Fitting an antibody to a bacterial nucleotidyltransferase

How do you grip a surface where acidic side chains, which like to stay in water, sit beside a greasy patch? That is the problem posed by our target, a bacterial polymerase beta nucleotidyltransferase domain-containing protein.

Here is its sequence: MTPILDLTPTQQALLMQLMQQFIPGIRVWAFGSRVKGNARPSSDLDLVVFSKPSQRSQVFALQEALEESNLPFNVDLLIWDEIPDNFKTTIQNGFIELGVNAARKR

And here is the starting antibody Fv: VH: QVQLVQSGAEVKKPGASVKVSCKASGYTFDGYAMHWVRQAPGQGLEWMGRILHVVDEKKYAPRLQDRVTMTRDTSTSTVYMELSSLRSEDTAVYYCARYDLRFIEELYWGQGTTVTVSS VL: DVVMTQSPLSLPVTLGQPASISCKSSQSLVRRNGRTRLNWFQQRPGQSPRRLIYEASNRDSGVPDRFSGSGSGTDFTLKISRVEAEDVGVYYCMQHLRGTLTFGQGTRLEIK

Predicted structure:
């Protein structure tokens, strides 16, 4: 009922900082093994973003920043509107919404 | 057009430290990785480390990690590389190289900073 | 750690003839998104390195079309279709996986 994202506090802080810098105000869900509680330290982090087509360059920049970062695993970054409907249903049954807000000035 | 301007040449004695700056001129987007690469006379290019600017995250080459420190000043769009406990084999040209991560992997090099360590 | 190996290390070429430089990596440079993390650089005497090719095969802005890159996975090639006098210099391949850079040893191209 209250799933916990399986990241260290340092890893979660880094992820949230990169998300705020590159995709502020875009909704992001985590899913997969790190939400279900069966992840290994090397397991991928599975994310889906609710971006518009006009925001694809921001999403690609976040992807590059995650690749450049010290995270010790791959981050799978999917765009909600580009995945099959049956996969959307699977994600909706097990996710955590990450707390990315639109404005940094507040 | 972004240009990277590095601080001037340095002459140092063994055991001293050197701090090289790299400043972006013009408009800059904070979402970049700044790498430092050096080249000893007549030698190839050696990666020293990088700072992921916006989050102040550092990664250093294992050979140098005990002696290198990278820092940033966001207010001046400047990144610094400091190398301590200098040896004669640290004589090299030091380059900053910037990847802009926002769009097509744009890459810019600084002009180089010559550091000479007199034995 | 990724090891990058170039060959040849010295490449004398007759003006107007083709040149080819090989680069091999100890690991695949292709990421899960299909992008290849390999660049080619040219360094003329006394100058900073200049990128020629990114993502193994894309020419950077302002690079003449006589330069081309190819390859996949671990084996990469830089070709110059017709060498000109201005092409003298040292050529490096470079990998950039996971926030690190590794350069090949360099290939010194000279006109003979």

All structures and binding effects come from a computer model's assessment of the interface, not from measurement. Numbering is sequential along each chain. Antibody residues are marked heavy or light, and the rest are the target's. Each round starts from the baseline, the best design so far.

We begin with heavy D to I at position 30, which grazes Q21, and heavy L to W at position 101, which rests on A65 and E68. The prediction is a regression from the baseline. No reliable pose emerges, so the cause stays open.

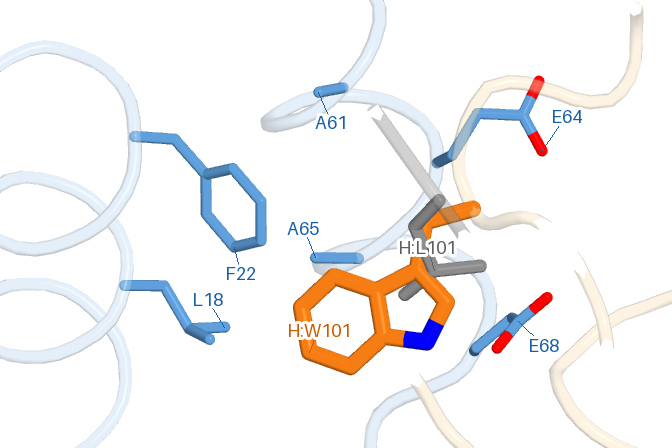
Heavy L to W at position 101 near A65 and E68, with the old side chain gray, the new orange and target residues blue. Each close-up shows one of several predicted models, with close polar atoms joined by dashes; the text counts only contacts that most of the models share.

Next come heavy K to A at position 58, whose backbone hydrogen-bonds to N70, and light R to G at position 98, which hydrogen-bonds to N74. What follows for predicted binding is severe impairment. The model cannot place this variant confidently, and neither mutation can be singled out.

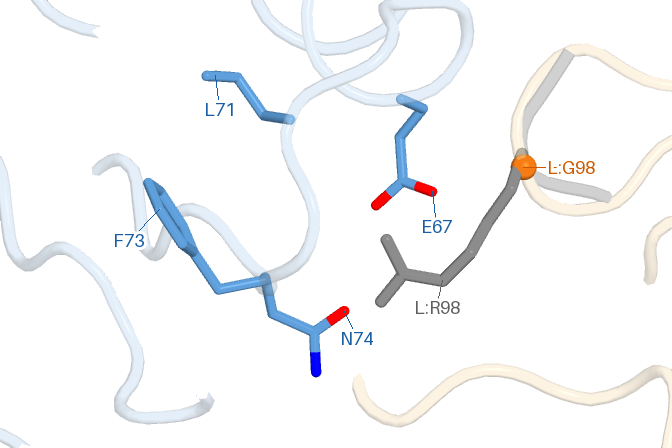
Light R to G at position 98, overlaid on the earlier pose near F73 and N74.

Round three takes heavy V to I at position 55, against L14, Q17 and L18, and light H to Q at position 96, which brushes E68. For modelled binding, the pair is beneficial, and we keep it. The isoleucine touches Q17 and L18, the glutamine hydrogen-bonds to E68, and heavy Y99 gains a hydrogen bond to E64. Better-satisfied carboxylates may explain the gain.

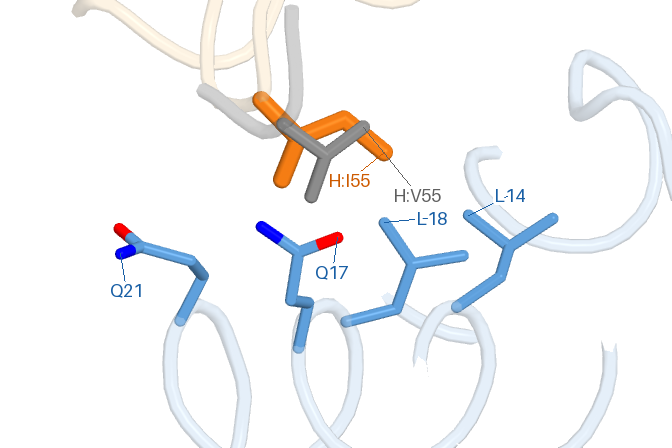
Heavy V to I at position 55, with L14, Q17 and L18.

Now consider heavy L to N at position 52, against S69, and light R to Y at position 31, which salt-bridges E67 and hydrogen-bonds to N74. The computed result is a large regression. No dependable pose results, but losing either nonpolar packing or a charge pair could be costly.

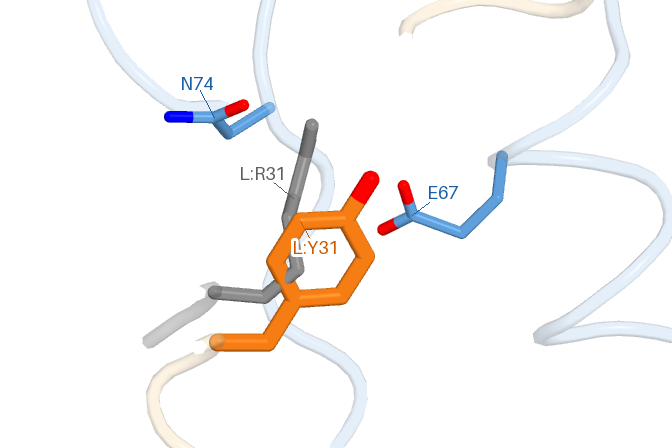
Light R to Y at position 31, overlaid on the earlier pose near E67 and N74.

Round five brings heavy F to S at position 29, which skims F22, and heavy R to W at position 102, against A61. Predicted binding is enhanced, and both carry forward. The serine makes no lasting contact, while the tryptophan spreads across F22, S57, Q58 and A61. Its broad ring is the likelier contributor, though the mutations arrive together.

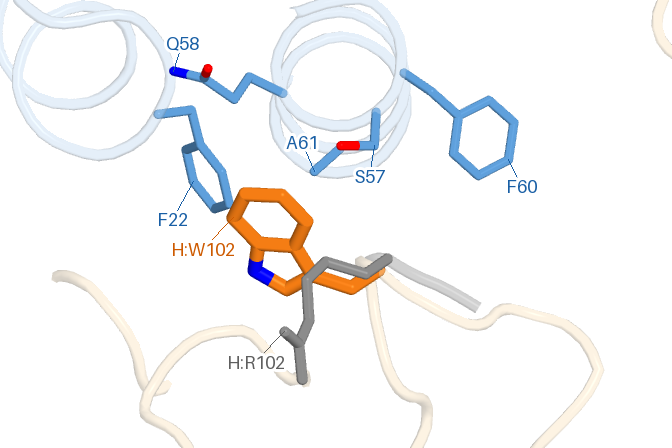
Heavy R to W at position 102, with F22, S57, Q58 and A61.

Then come heavy I to N at position 104, against E64, and light G to K at position 99, which shares a backbone hydrogen bond with E67. The pair is predicted to be strongly detrimental. There is no trustworthy pose, but such a close backbone approach may leave little room for a side chain.

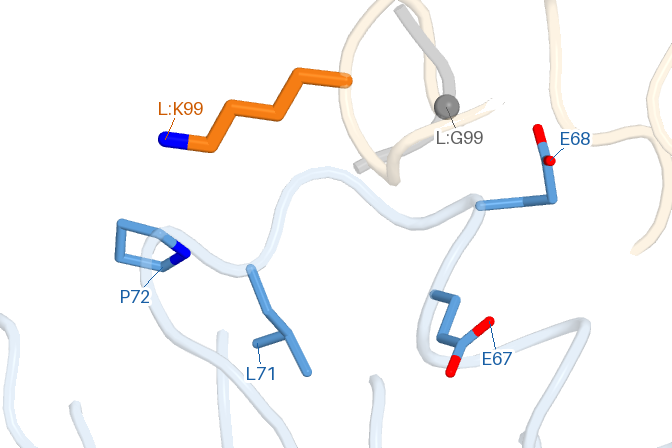
Light G to K at position 99, with E67, E68 and P72.

Round seven makes light L to A at position 97, which grazes E67, and light G to A at position 99, that same backbone partner. The model predicts a regression. Neither alanine holds a contact, light R98 loses its backbone bond to E67, and light R32 its bridge to D76. Perhaps even a methyl group unsettles this loop.

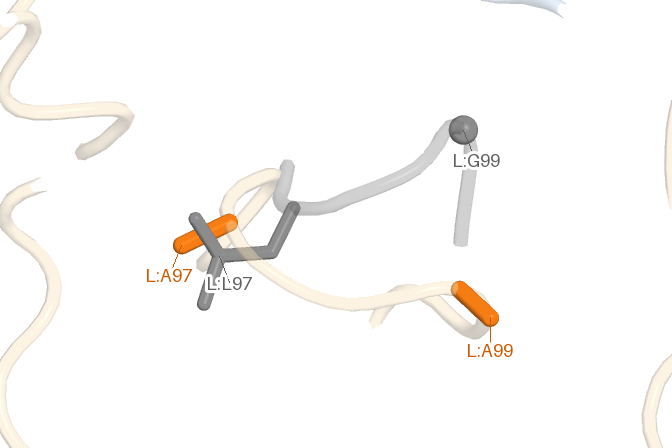
Light L to A at position 97 and G to A at position 99, with the old binder overlaid on the new pose.

Next are heavy F to N at position 103 and light V to L at position 30, neither in steady contact with the target. Computed binding is enhanced, and both join the baseline. The new residues make no steady contact either, so contacts don't explain this one.

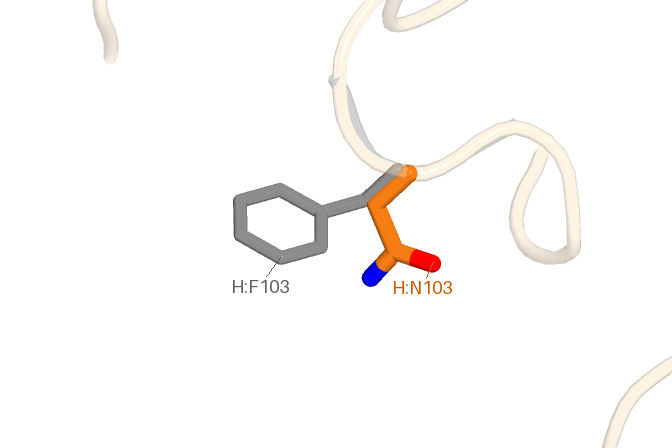
Heavy F to N at position 103, with no target residue close enough to draw.

Round nine pairs heavy W to Y at position 102, on its patch around F22, with light R to G at position 98, which now touches E67, P72, F73 and N74. For predicted binding this is neutral, and the baseline stands. Tyrosine keeps the patch except Q58, and glycine keeps the backbone bond to E67. The arginine side chain appears dispensable in this setting.

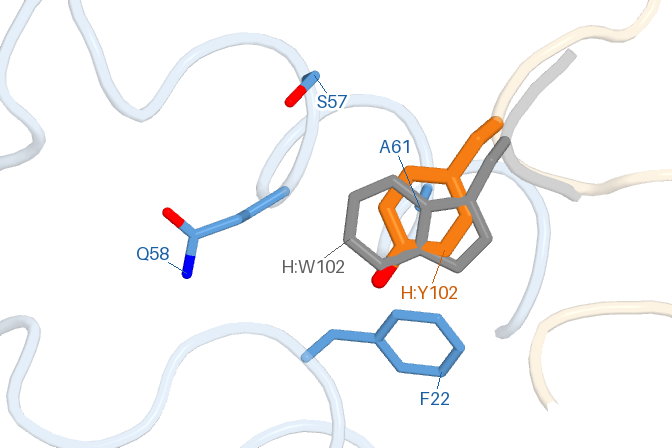
Heavy W to Y at position 102, with F22, S57, Q58 and A61.

Now take heavy E to Y at position 57, which touches L14 and S69 and hydrogen-bonds to N70, with light G to Y at position 99, by the E67 backbone. The prediction is a steep regression. With no convincing pose, we can only suspect that the rings disrupt close hydrogen bonds.

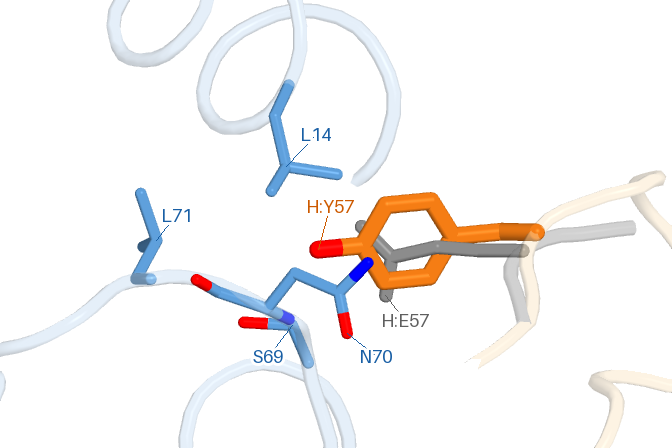
Heavy E to Y at position 57, overlaid on the earlier pose near L14, S69 and N70.

Round eleven has heavy V to W at position 54, against Q21 and F22, and heavy K to T at position 59, against N70. Modelled binding is badly impaired. Tryptophan reaches L18 and threonine hydrogen-bonds to N70, but heavy H35 loses E68, heavy L52 loses S69, and heavy I55 loses L18. The added bulk may displace its neighbours.

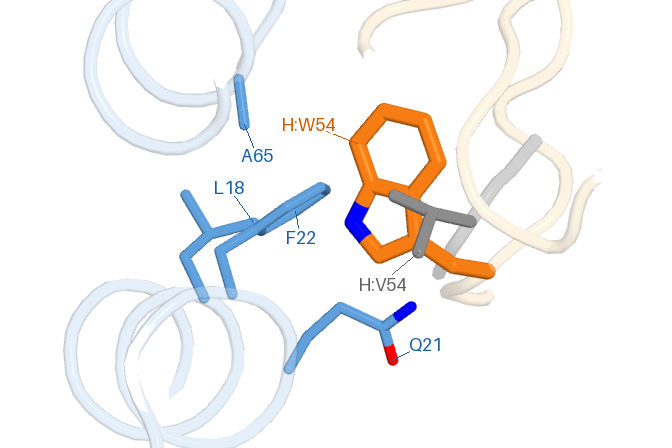
Heavy V to W at position 54, with L18, Q21 and F22.

Then we have heavy K to Q at position 58, backbone-bonded to N70, and heavy Y to K at position 99, which hydrogen-bonds to E64 and lies against E68. The pair is predicted to be beneficial, and is kept. Glutamine preserves the backbone bond, and lysine salt-bridges E68. That pairing plausibly outweighs losses elsewhere, including the bridge from light R32 to D76.

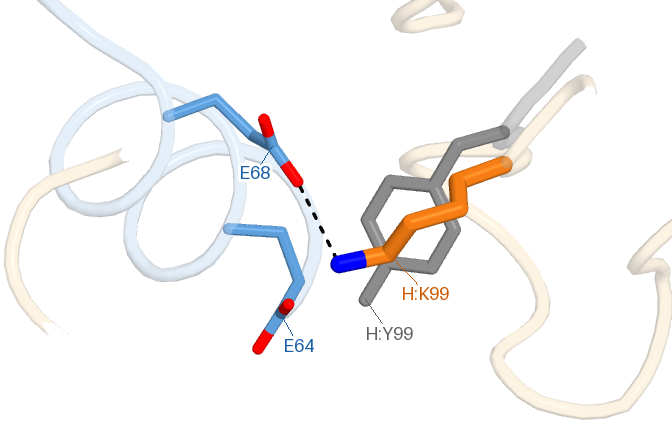
Heavy Y to K at position 99, with E64 and E68.

Round thirteen tries heavy L to R at position 52, against E68 and S69, and heavy K to Y at position 59, which just reaches N70. The computed outcome is a large regression. No pose is reliable, but heavy position 52 may suit a nonpolar residue despite the nearby acid.

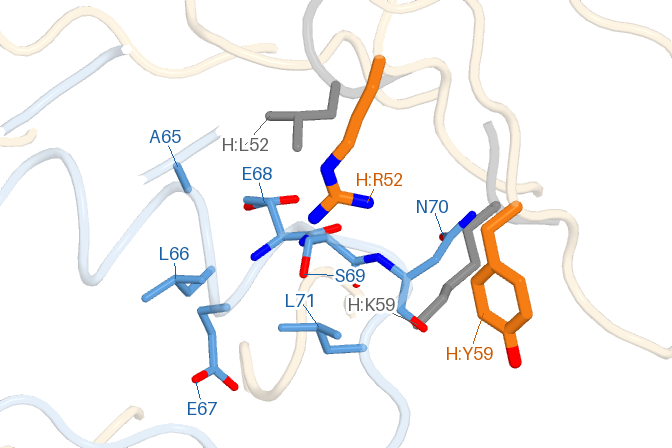
Heavy L to R at position 52 and K to Y at position 59, overlaid on the earlier pose near E68, S69 and N70.

Next come heavy E to W at position 57, hydrogen-bonded to N70, and heavy L to M at position 101, against F22, E64 and A65. Predicted binding is sharply impaired. Tryptophan touches L14 and N70 without the hydrogen bonds, and methionine trades F22 for E68. Packing seems a poor substitute for those bonds, though either mutation could contribute.

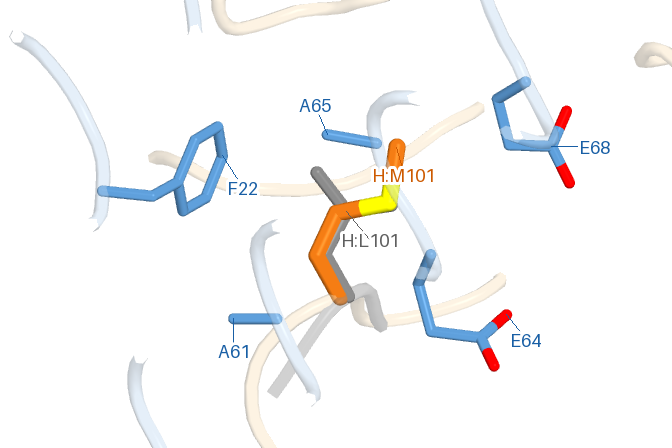
Heavy L to M at position 101, with F22, E64, A65 and E68.

Round fifteen takes heavy K to Y at position 99, the partner of E68, and light R to S at position 31, which bridges E67 and D76 and contacts N74 and V75. In the model, this is detrimental. Tyrosine touches E68 and hydrogen-bonds to E64, while serine only brushes E67. The lost salt bridges are the probable cost.

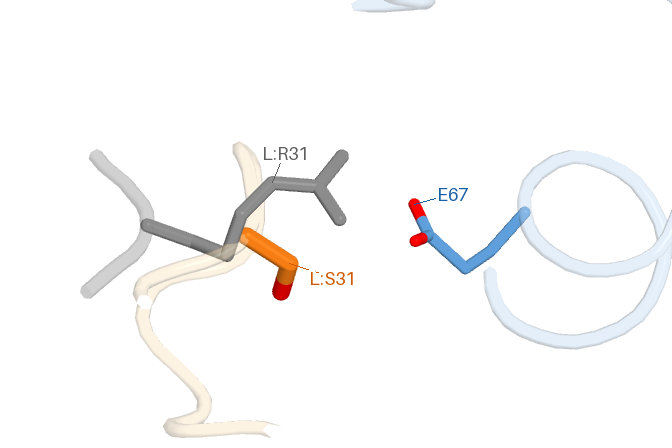
Light R to S at position 31 near E67, with the old binder overlaid on the new pose.

Now consider heavy L to A at position 101 and heavy W to R at position 102, which together cover F22 and helix residues between S57 and A65. The prediction is a large regression. Both replacements make only glancing contact, and light R31 loses several contacts too, suggesting that this packing steadies the wider interface.

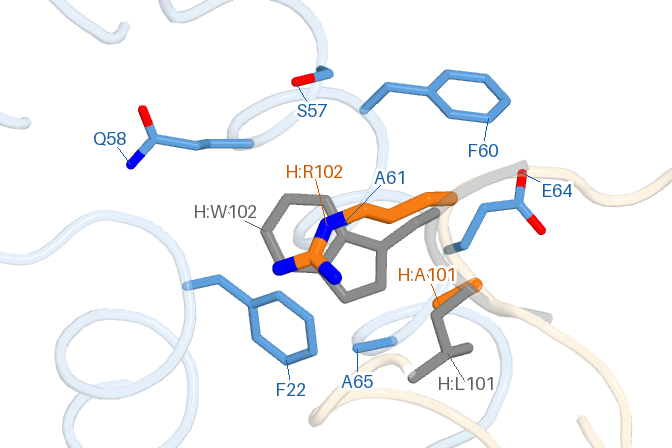
Heavy L to A at position 101 and W to R at position 102, with F22, F60, A61 and E64.

The best design is therefore the one from round twelve, which also carries the mutations of rounds three, five and eight. It has a confidently modelled interface and is predicted to bind far better than the start.

Here is its sequence: VH: QVQLVQSGAEVKKPGASVKVSCKASGYTSDGYAMHWVRQAPGQGLEWMGRILHVIDEQKYAPRLQDRVTMTRDTSTSTVYMELSSLRSEDTAVYYCARKDLWNIEELYWGQGTTVTVSS VL: DVVMTQSPLSLPVTLGQPASISCKSSQSLLRRNGRTRLNWFQQRPGQSPRRLIYEASNRDSGVPDRFSGSGSGTDFTLKISRVEAEDVGVYYCMQQLRGTLTFGQGTRLEIK

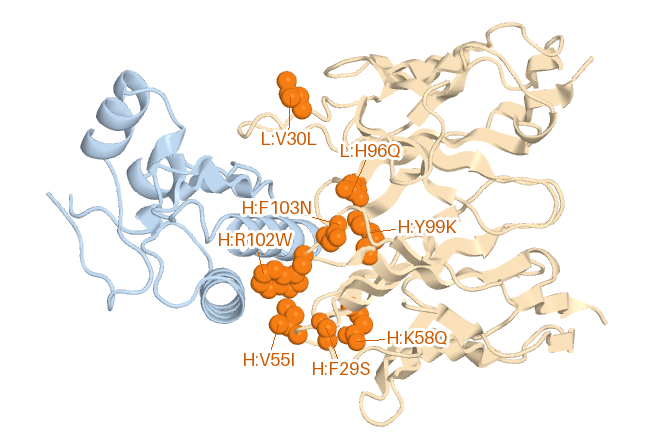
The final complex, with the target pale blue, the binder pale orange and side chains that differ from the start as orange spheres.

So what does this target want? Remembering that mutations come in pairs here, the predictions favor positive charges facing the acids: heavy R50 and heavy K99 at E68, and light arginines 31, 32, 35 and 37 across D44, D46, E64, E67 and D76. Around F22, they favor leucine at heavy 101 and an aromatic ring at heavy 102, with moderately sized nonpolar residues at heavy 52, 54 and 55. They also favor glutamate at heavy 57 to hydrogen-bond with N70, and glycine at light 99 against the E67 backbone. They discourage stripping away salt bridges, putting polar residues at heavy 52, crowding heavy 54 or 57 with rings, and adding a side chain at light 99.